Editing a nanobody against a Paracoccus phage head closure protein

The target is a phage head closure protein from Paracoccus, possibly a single domain of it: MIRSGDLSKLVVFLAPFKETDANGKRIQRYEQRFSDWAHVRPLRGGEAVMQSRLASKGPAIVTIIFSAEGFQITSEWRVDIDGRVYDLKEDPREAQGGAVLEMLVERVG

The starting nanobody, numbered sequentially along the chain: EVQLVESGGGLVQAGGSLRLSCVASGITLKNLSIAWYRQPPGNERDWVATIFRDATSYADSVKGRFTVSRDNAKNTLYLQMNSLEPEDTATYYCWDSLNEIWGQGTLVTVSS

Co-folded model of the target and the binder:
């Protein structure tokens, strides 16, 4: 059972798309597709974890309630949490009997 | 060229209010996730609030006192700051994470 108080972070999901630059090269860009409330659990980065600041360091687990919009997320997507951008490291997986989607993210750059 | 320009900072007594503005040019704020950050003197920048479309989120330290909003016709983001405390003293920045653009900042000083 998911508690609403655990979904305390606003996450903006960035969907990839391809475009062609001036030289004819296909490049991947991102658009902000939707947002959802999520639980964000930092996995490591000791100093950042001690301060409870995700945007500081390291990988984290992002959990949202399962939805049709969330089902379209893949490992090529990115997320914005508290103004900082993170890569997904793998496709989201269903958890808690299919009630939620969990995804591993890590800071870009 | 894309720019974000903050204004509205100044000196205010504790318990007072200020409204900051962030005017965008070269981009349209309507569908962007834009954040307010602040940098207290001698410290790192701290996240304050985010707006994306109709969704807003706030740092615990400002919840109930600060409100972020957007005027799409003016391409302007606002931060309404109420019940200001001396620890709110900082330079306030707007931030566009998608384009990686910071504004120049506007200084808010809260005296006790």
């Amino acid at each position: 059972m998911i508690r609403s108080g655990d979904l305390s972070k606003l996450v903006v999901f960035l969907a990839p798309f391809k475009e062609t630059d001036a030289n004819g090269k296909r490049i991947q860009r991102y658009e902000q597709r939707f947002s959802d409330w999520a639980h964000v659990r930092p996995l490591r980065g000791g100093e950042a974890v001690m301060q409870s600041r995700l945007a500081s360091k390291g990988p984290a687990i992002v959990t949202i309630i399962f939805s049709a919009e969330g089902f379209q997320i893949t490992s090529e997507w990115r997320v914005d949490i508290d103004g900082r951008v993170y890569d997904l490291k793998e496709d989201p997986r269903e958890a808690q009997g299919g009630a939620v989607l969990e995804m591993l993210v890590e800071r870009v750059g | 060229e894309v720019q974000l320009v903050e204004s509205g900072g100044g000196l205010v007594q504790a318990g007072g209010s200020l409204r900051l503005s962030c005017v965008a040019s070269g981009i349209t704020l309507k569908n962007l996730s834009i954040a307010w950050y602040r940098q207290p003197p001698g410290n790192e920048r701290d996240w304050v609030a985010t707006i994306f479309r109709d969704a807003t989120s706030y740092a615990d330290s400002v919840k109930g006192r600060f409100t972020v909003s957007r005027d799409n016709a003016k391409n302007t983001l606002y931060l309404q700051m109420n019940s200001l405390e001396p620890e709110d003293t900082a330079t306030y920045y707007c931030w566009d994470s998608l384009n990686e653009i910071w504004g120049q900042g506007t200084l808010v000083t809260v005296s006790s």

All structures here are modelled, and the effects on binding are predicted by scoring those models rather than measured.

The first step makes L32T and T56M in the binder, and the pair is expected to help. Position 32 in CDR1 only grazes target Gln32, and position 56 in CDR2 only grazes target Leu10 and Trp37, both before and after. The contacts do not explain the gain, but this design becomes the current lead.

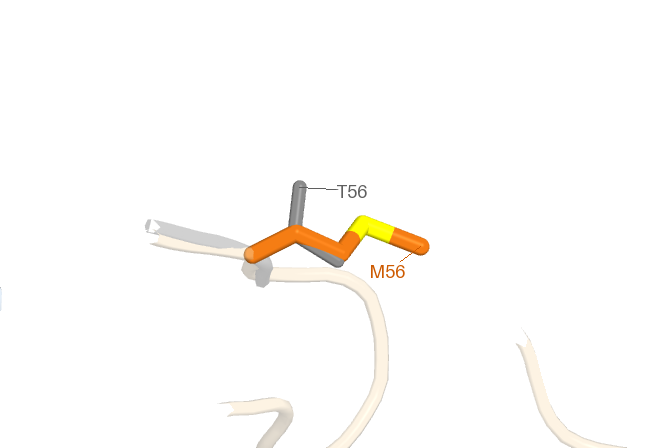
T56M, with the old side chain gray and the new one orange; target residues, blue in close-ups, are too distant to be drawn here. Dashes in these pictures mark polar contacts in a single prediction; the text follows the consensus of the predictions, so the two can differ.

S33R with F52I is predicted to destabilize the complex severely. In the current lead, Ser33 rests on target Val12, and Phe52 lies against target Val12, Gln32, Phe34 and Ser35. The variant cannot be placed reliably. Arginine may be too large, or isoleucine may cover this surface less well than a flat ring. Neither edit is kept.

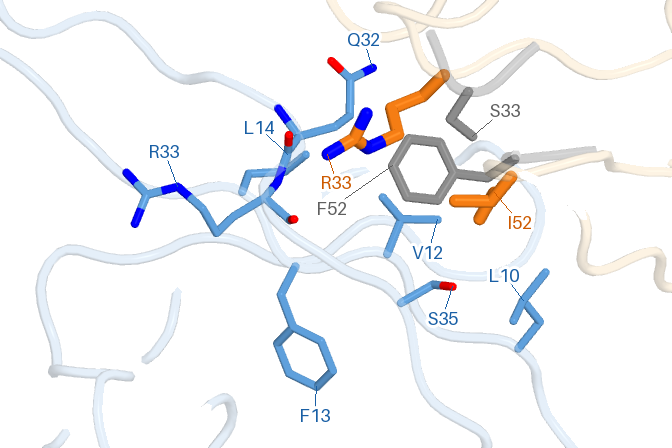
F52I and S33R laid onto the earlier pose, near target Val12, Leu14, Gln32 and Ser35.

Combining S57G and E100M gives a design far inferior by the score. Binder Ser57 had leaned on target Leu10 and Trp37, whereas binder Glu100 had no lasting contact. That makes the glycine the likelier culprit, although a paired change with no trustworthy pose cannot settle it. The current lead stands.

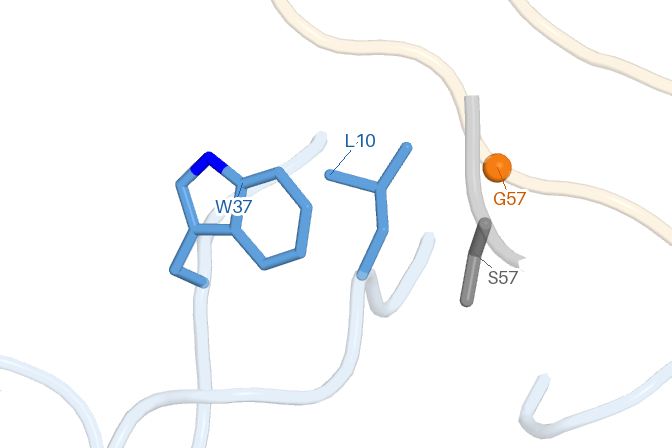
S57G beside target Leu10 and Trp37.

The next step, F52Y with S57D, is predicted to stabilize the complex. The binder's Tyr52 covers the same target residues as the phenylalanine did. Its Asp57 keeps the packing against target Leu10 and Trp37, and adds a salt bridge to Lys9 and a hydrogen bond to the Leu10 backbone. These plausibly outweigh the cost of bringing a negative charge near target Asp82. Both edits join the current lead.

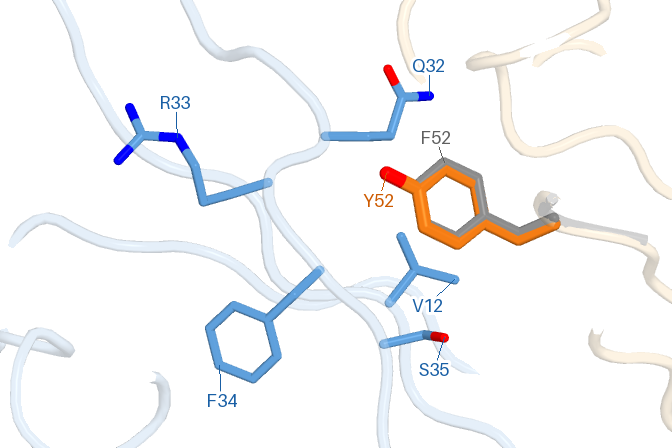
F52Y among target Val12, Gln32, Arg33, Phe34 and Ser35.

T32L and Y52F restore two starting residues, and the result is about level by the score. Binder Leu32 still just brushes target Gln32, Phe52 keeps the ring's contacts, and binder Ser33 gains a backbone hydrogen bond with Gln32. The remaining edits, T56M and S57D, thus appear sufficient together for the gains so far. The current lead retains Thr32 and Tyr52.

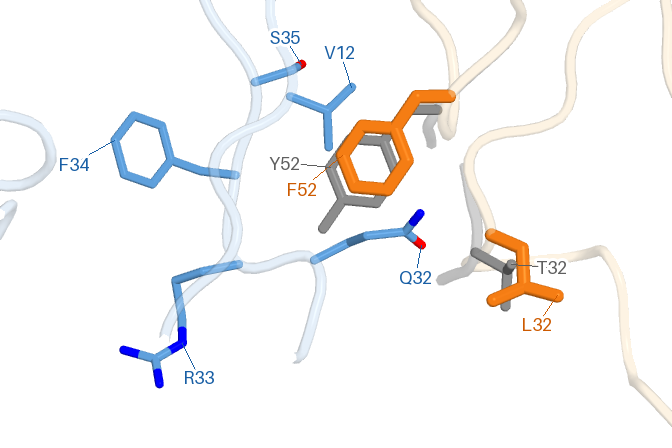
Y52F and T32L, with target Val12 and Gln32 through Ser35.

Together, S33I and A55D are expected to hurt badly. Both replace small binder residues lying directly on the target, Ser33 against Val12 and Gln32, and Ala55 against Leu10. No dependable arrangement emerges afterward. A branched isoleucine may crowd its site, and a carboxylate is a poor partner for a leucine side chain, so either could be responsible. Both are dropped.

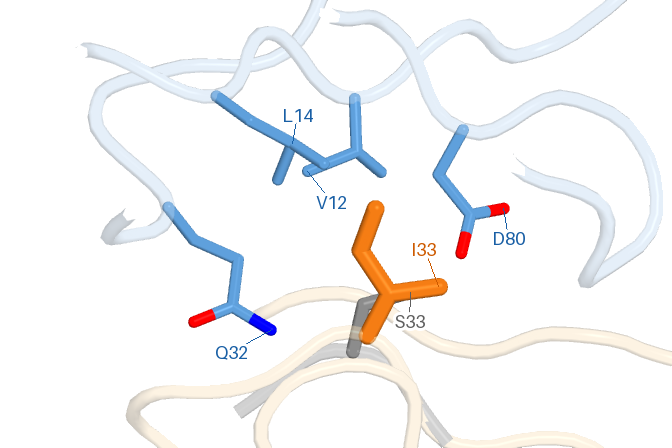
S33I superposed on the earlier pose, with target Val12, Leu14, Gln32 and Asp80.

With D57K and S97L, the prediction is a strongly destabilized complex. Lysine puts a positive charge where binder Asp57 had paired with target Lys9. In CDR3, Ser97 had sat against target Gly83 and hydrogen-bonded to Asp80, a bond that a leucine side chain cannot make. Either loss could explain why the binder's placement becomes uncertain, and the current lead is unchanged.

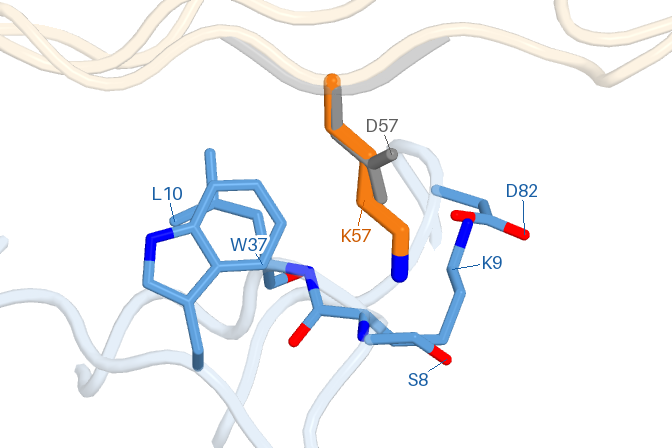
D57K laid onto the earlier pose, near target Lys9, Leu10, Trp37 and Asp82.

The variant carrying T50D and R53S is much inferior by the score. Binder Thr50 had lightly touched target Leu10, Asp82 and Gly83, and binder Arg53 had skimmed target Arg33. Now the nanobody docks differently, with Asp50 forming a salt bridge to target Arg44 and Ser53 making no steady contact. Repulsion from Asp82 may disfavor the original pose. A new salt bridge need not mean a better interface, and the pair is set aside.

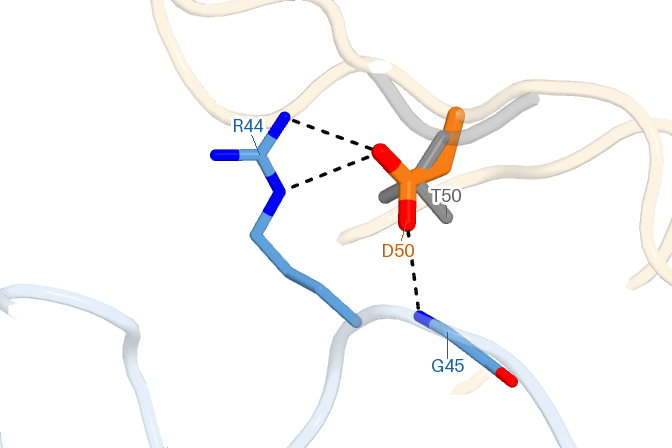
T50D with target Arg44 and Gly45, the old binder laid onto the new pose.

Y52W alone is expected to hurt. Tryptophan retains the tyrosine's contacts with target Val12, Gln32, Phe34 and Ser35 and also reaches Arg33. The larger ring presumably fits this patch less comfortably than phenylalanine or tyrosine, though the contacts reveal no specific fault. Tyr52 stays.

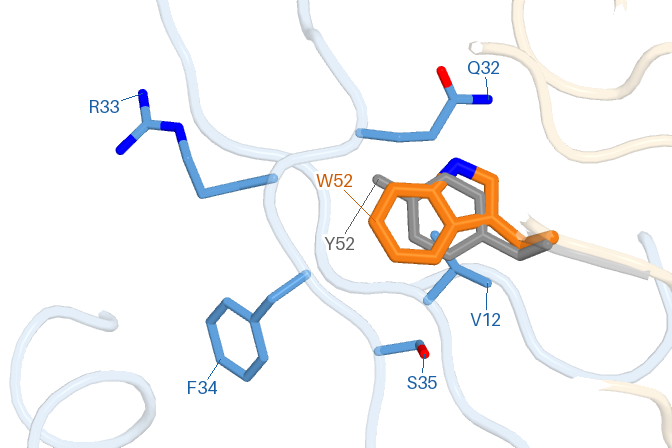
Y52W against target Val12 and Gln32 through Ser35.

On its own, D57G is predicted to destabilize the complex greatly. It removes the side chain that paired with target Lys9 and engaged Leu10 and Trp37, and the model no longer settles on a binding mode. Glycine may also loosen the backbone. This step isolates position 57 as important, and the aspartate is retained.

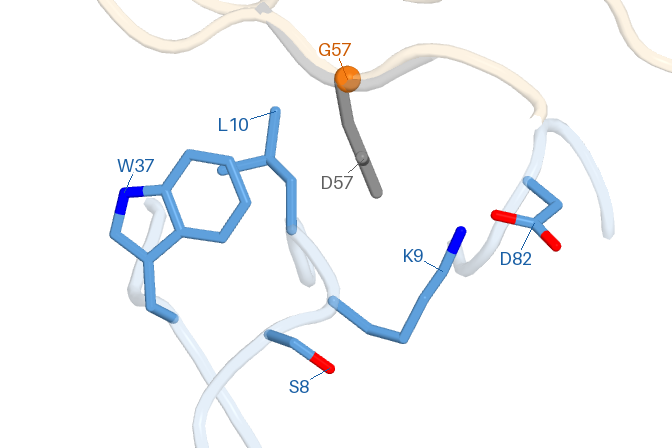
D57G overlaid on the earlier pose, with target Ser8, Lys9, Leu10, Trp37 and Asp82.

By the score, A55P is far inferior to the current lead. Binder Ala55 had rested on target Leu10, and the proline variant has no convincing pose. Since proline is also nonpolar, the trouble probably lies in its ring, which restricts the backbone, removes an amide hydrogen and could distort CDR2. Alanine remains.

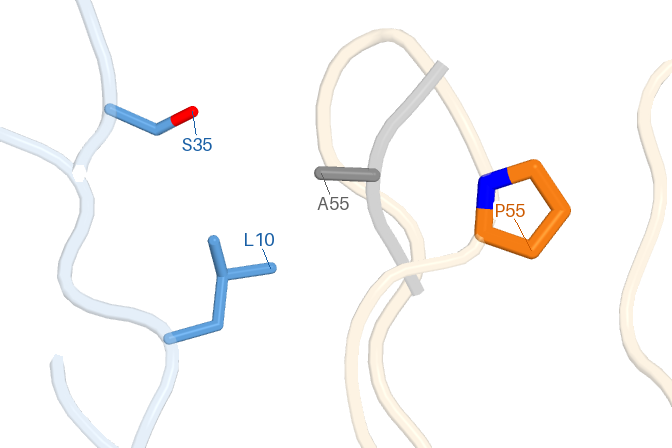
A55P laid onto the earlier pose, beside target Leu10 and Ser35.

Pairing S33G with Y52R is expected to hurt a great deal. Binder Ser33 and Tyr52 had both pressed on target Val12 and Gln32, with the ring extending to Phe34 and Ser35. The variant's position is unresolved, perhaps because losing one side chain and swapping the other for a flexible, charged one leaves that shared patch poorly covered. Neither edit goes forward.

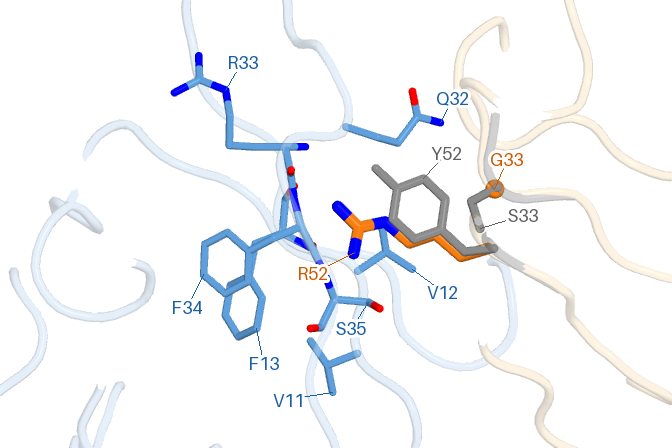
Y52R and S33G superposed on the earlier pose, near target Val12, Gln32, Phe34 and Ser35.

Y52D plus L98Q is predicted to destabilize the complex sharply. Aspartate replaces the binder's ring over target Val12 and Phe34, while glutamine replaces the leucine lying against target Tyr30. No reliable complex is found. A loss of nonpolar packing at either site, or both, is a reasonable explanation, and the current lead holds.

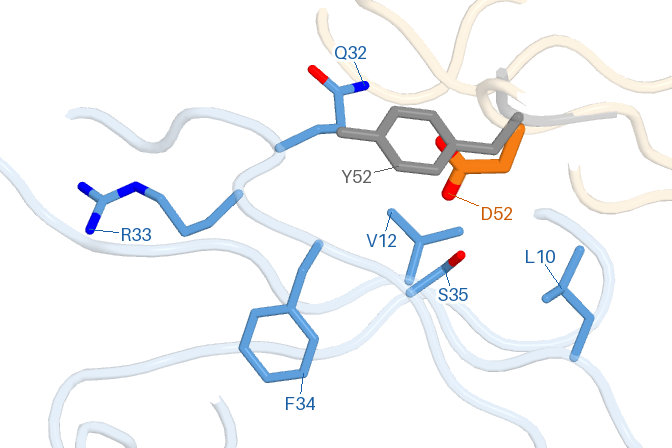
Y52D overlaid on the earlier pose, with target Leu10, Val12 and Gln32 through Ser35.

A35H, in CDR1, is superior by the score. The alanine had scarcely reached target Gly83. Histidine lies against target Asp82 and Gly83, and hydrogen-bonds to Asp80 and the Gly83 backbone. Nearby, binder Ser33 gains hydrogen bonds to target Gln32 and Asp80. The imidazole seems to fill unused space while offering polar partners to an acidic turn. His35 enters the current lead.

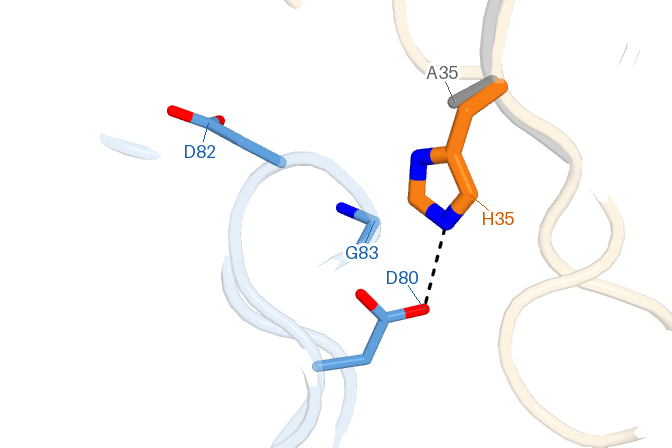
A35H with target Asp80, Asp82 and Gly83.

A step combining A55S and L98W is expected to hurt substantially. The new residues still meet their respective target partners, Leu10 and Tyr30, but binder Ser33 loses its packing against target Val12 and its hydrogen bond to Asp80. The bulky tryptophan may shift the binder, or serine may suit Leu10 less well; the effects are not separated. Both edits are discarded.

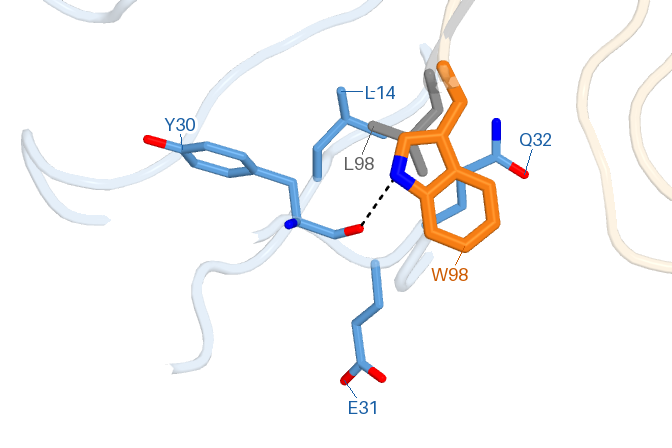
L98W near target Leu14, Tyr30, Glu31 and Gln32.

T32V is expected to make little difference. Threonine and valine are similar in shape, and each makes only glancing contact with target Gln32, so the hydroxyl appears to contribute little. Thr32 is kept.

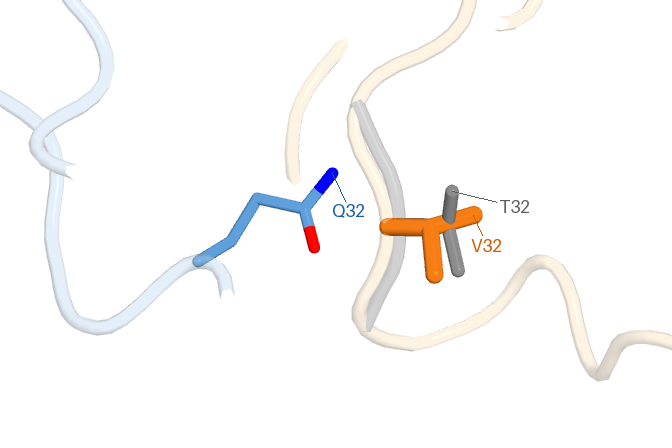
T32V beside target Gln32.

The best design overall carries L32T, A35H, F52Y, T56M and S57D. It is far superior to the start by the score, and its interface is predicted with confidence.

Its sequence is: EVQLVESGGGLVQAGGSLRLSCVASGITLKNTSIHWYRQPPGNERDWVATIYRDAMDYADSVKGRFTVSRDNAKNTLYLQMNSLEPEDTATYYCWDSLNEIWGQGTLVTVSS

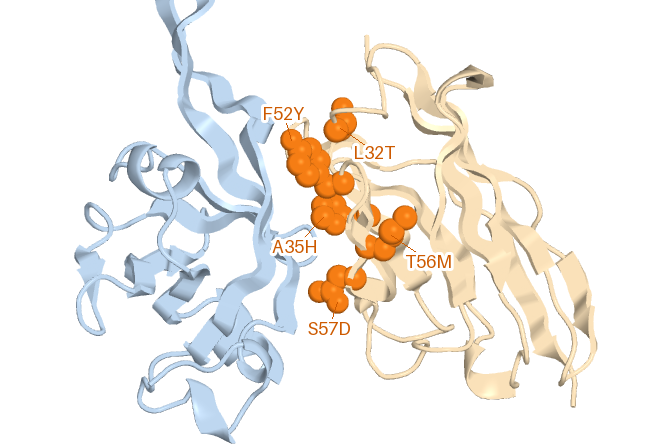
The whole final complex, with the target pale blue, the binder pale orange and side chains that differ from the start as orange spheres.

Against this target, the predictions favor a binder that packs closely on the strands and supplies hydrogen bonds around the turn from Asp80 to Gly83. Histidine at binder position 35 suits that turn. Binder Ser33 and Ser97 join it in bonding to Asp80, while Tyr37, Trp47 and Trp95, which were never varied, contact target Asp82 or Gly83. On the strands, the favored binder has aspartate at 57 facing target Lys9 and Leu10, tyrosine or phenylalanine at 52 over Val12 and Phe34, alanine at 55 against Leu10, and leucine at 98 against Tyr30. Binder position 32 appears tolerant, and Met56 accompanies a gain without a clear structural explanation.

The predictions argue most directly against glycine at binder position 57, proline at 55 and, less strongly, tryptophan at 52. With less certainty, because the edits came in pairs, they also disfavor replacing Ser33, Ser97 or Leu98, removing the aromatic ring at 52, making 55 polar, placing lysine at 57, or adding an acid at 50 near target Asp82.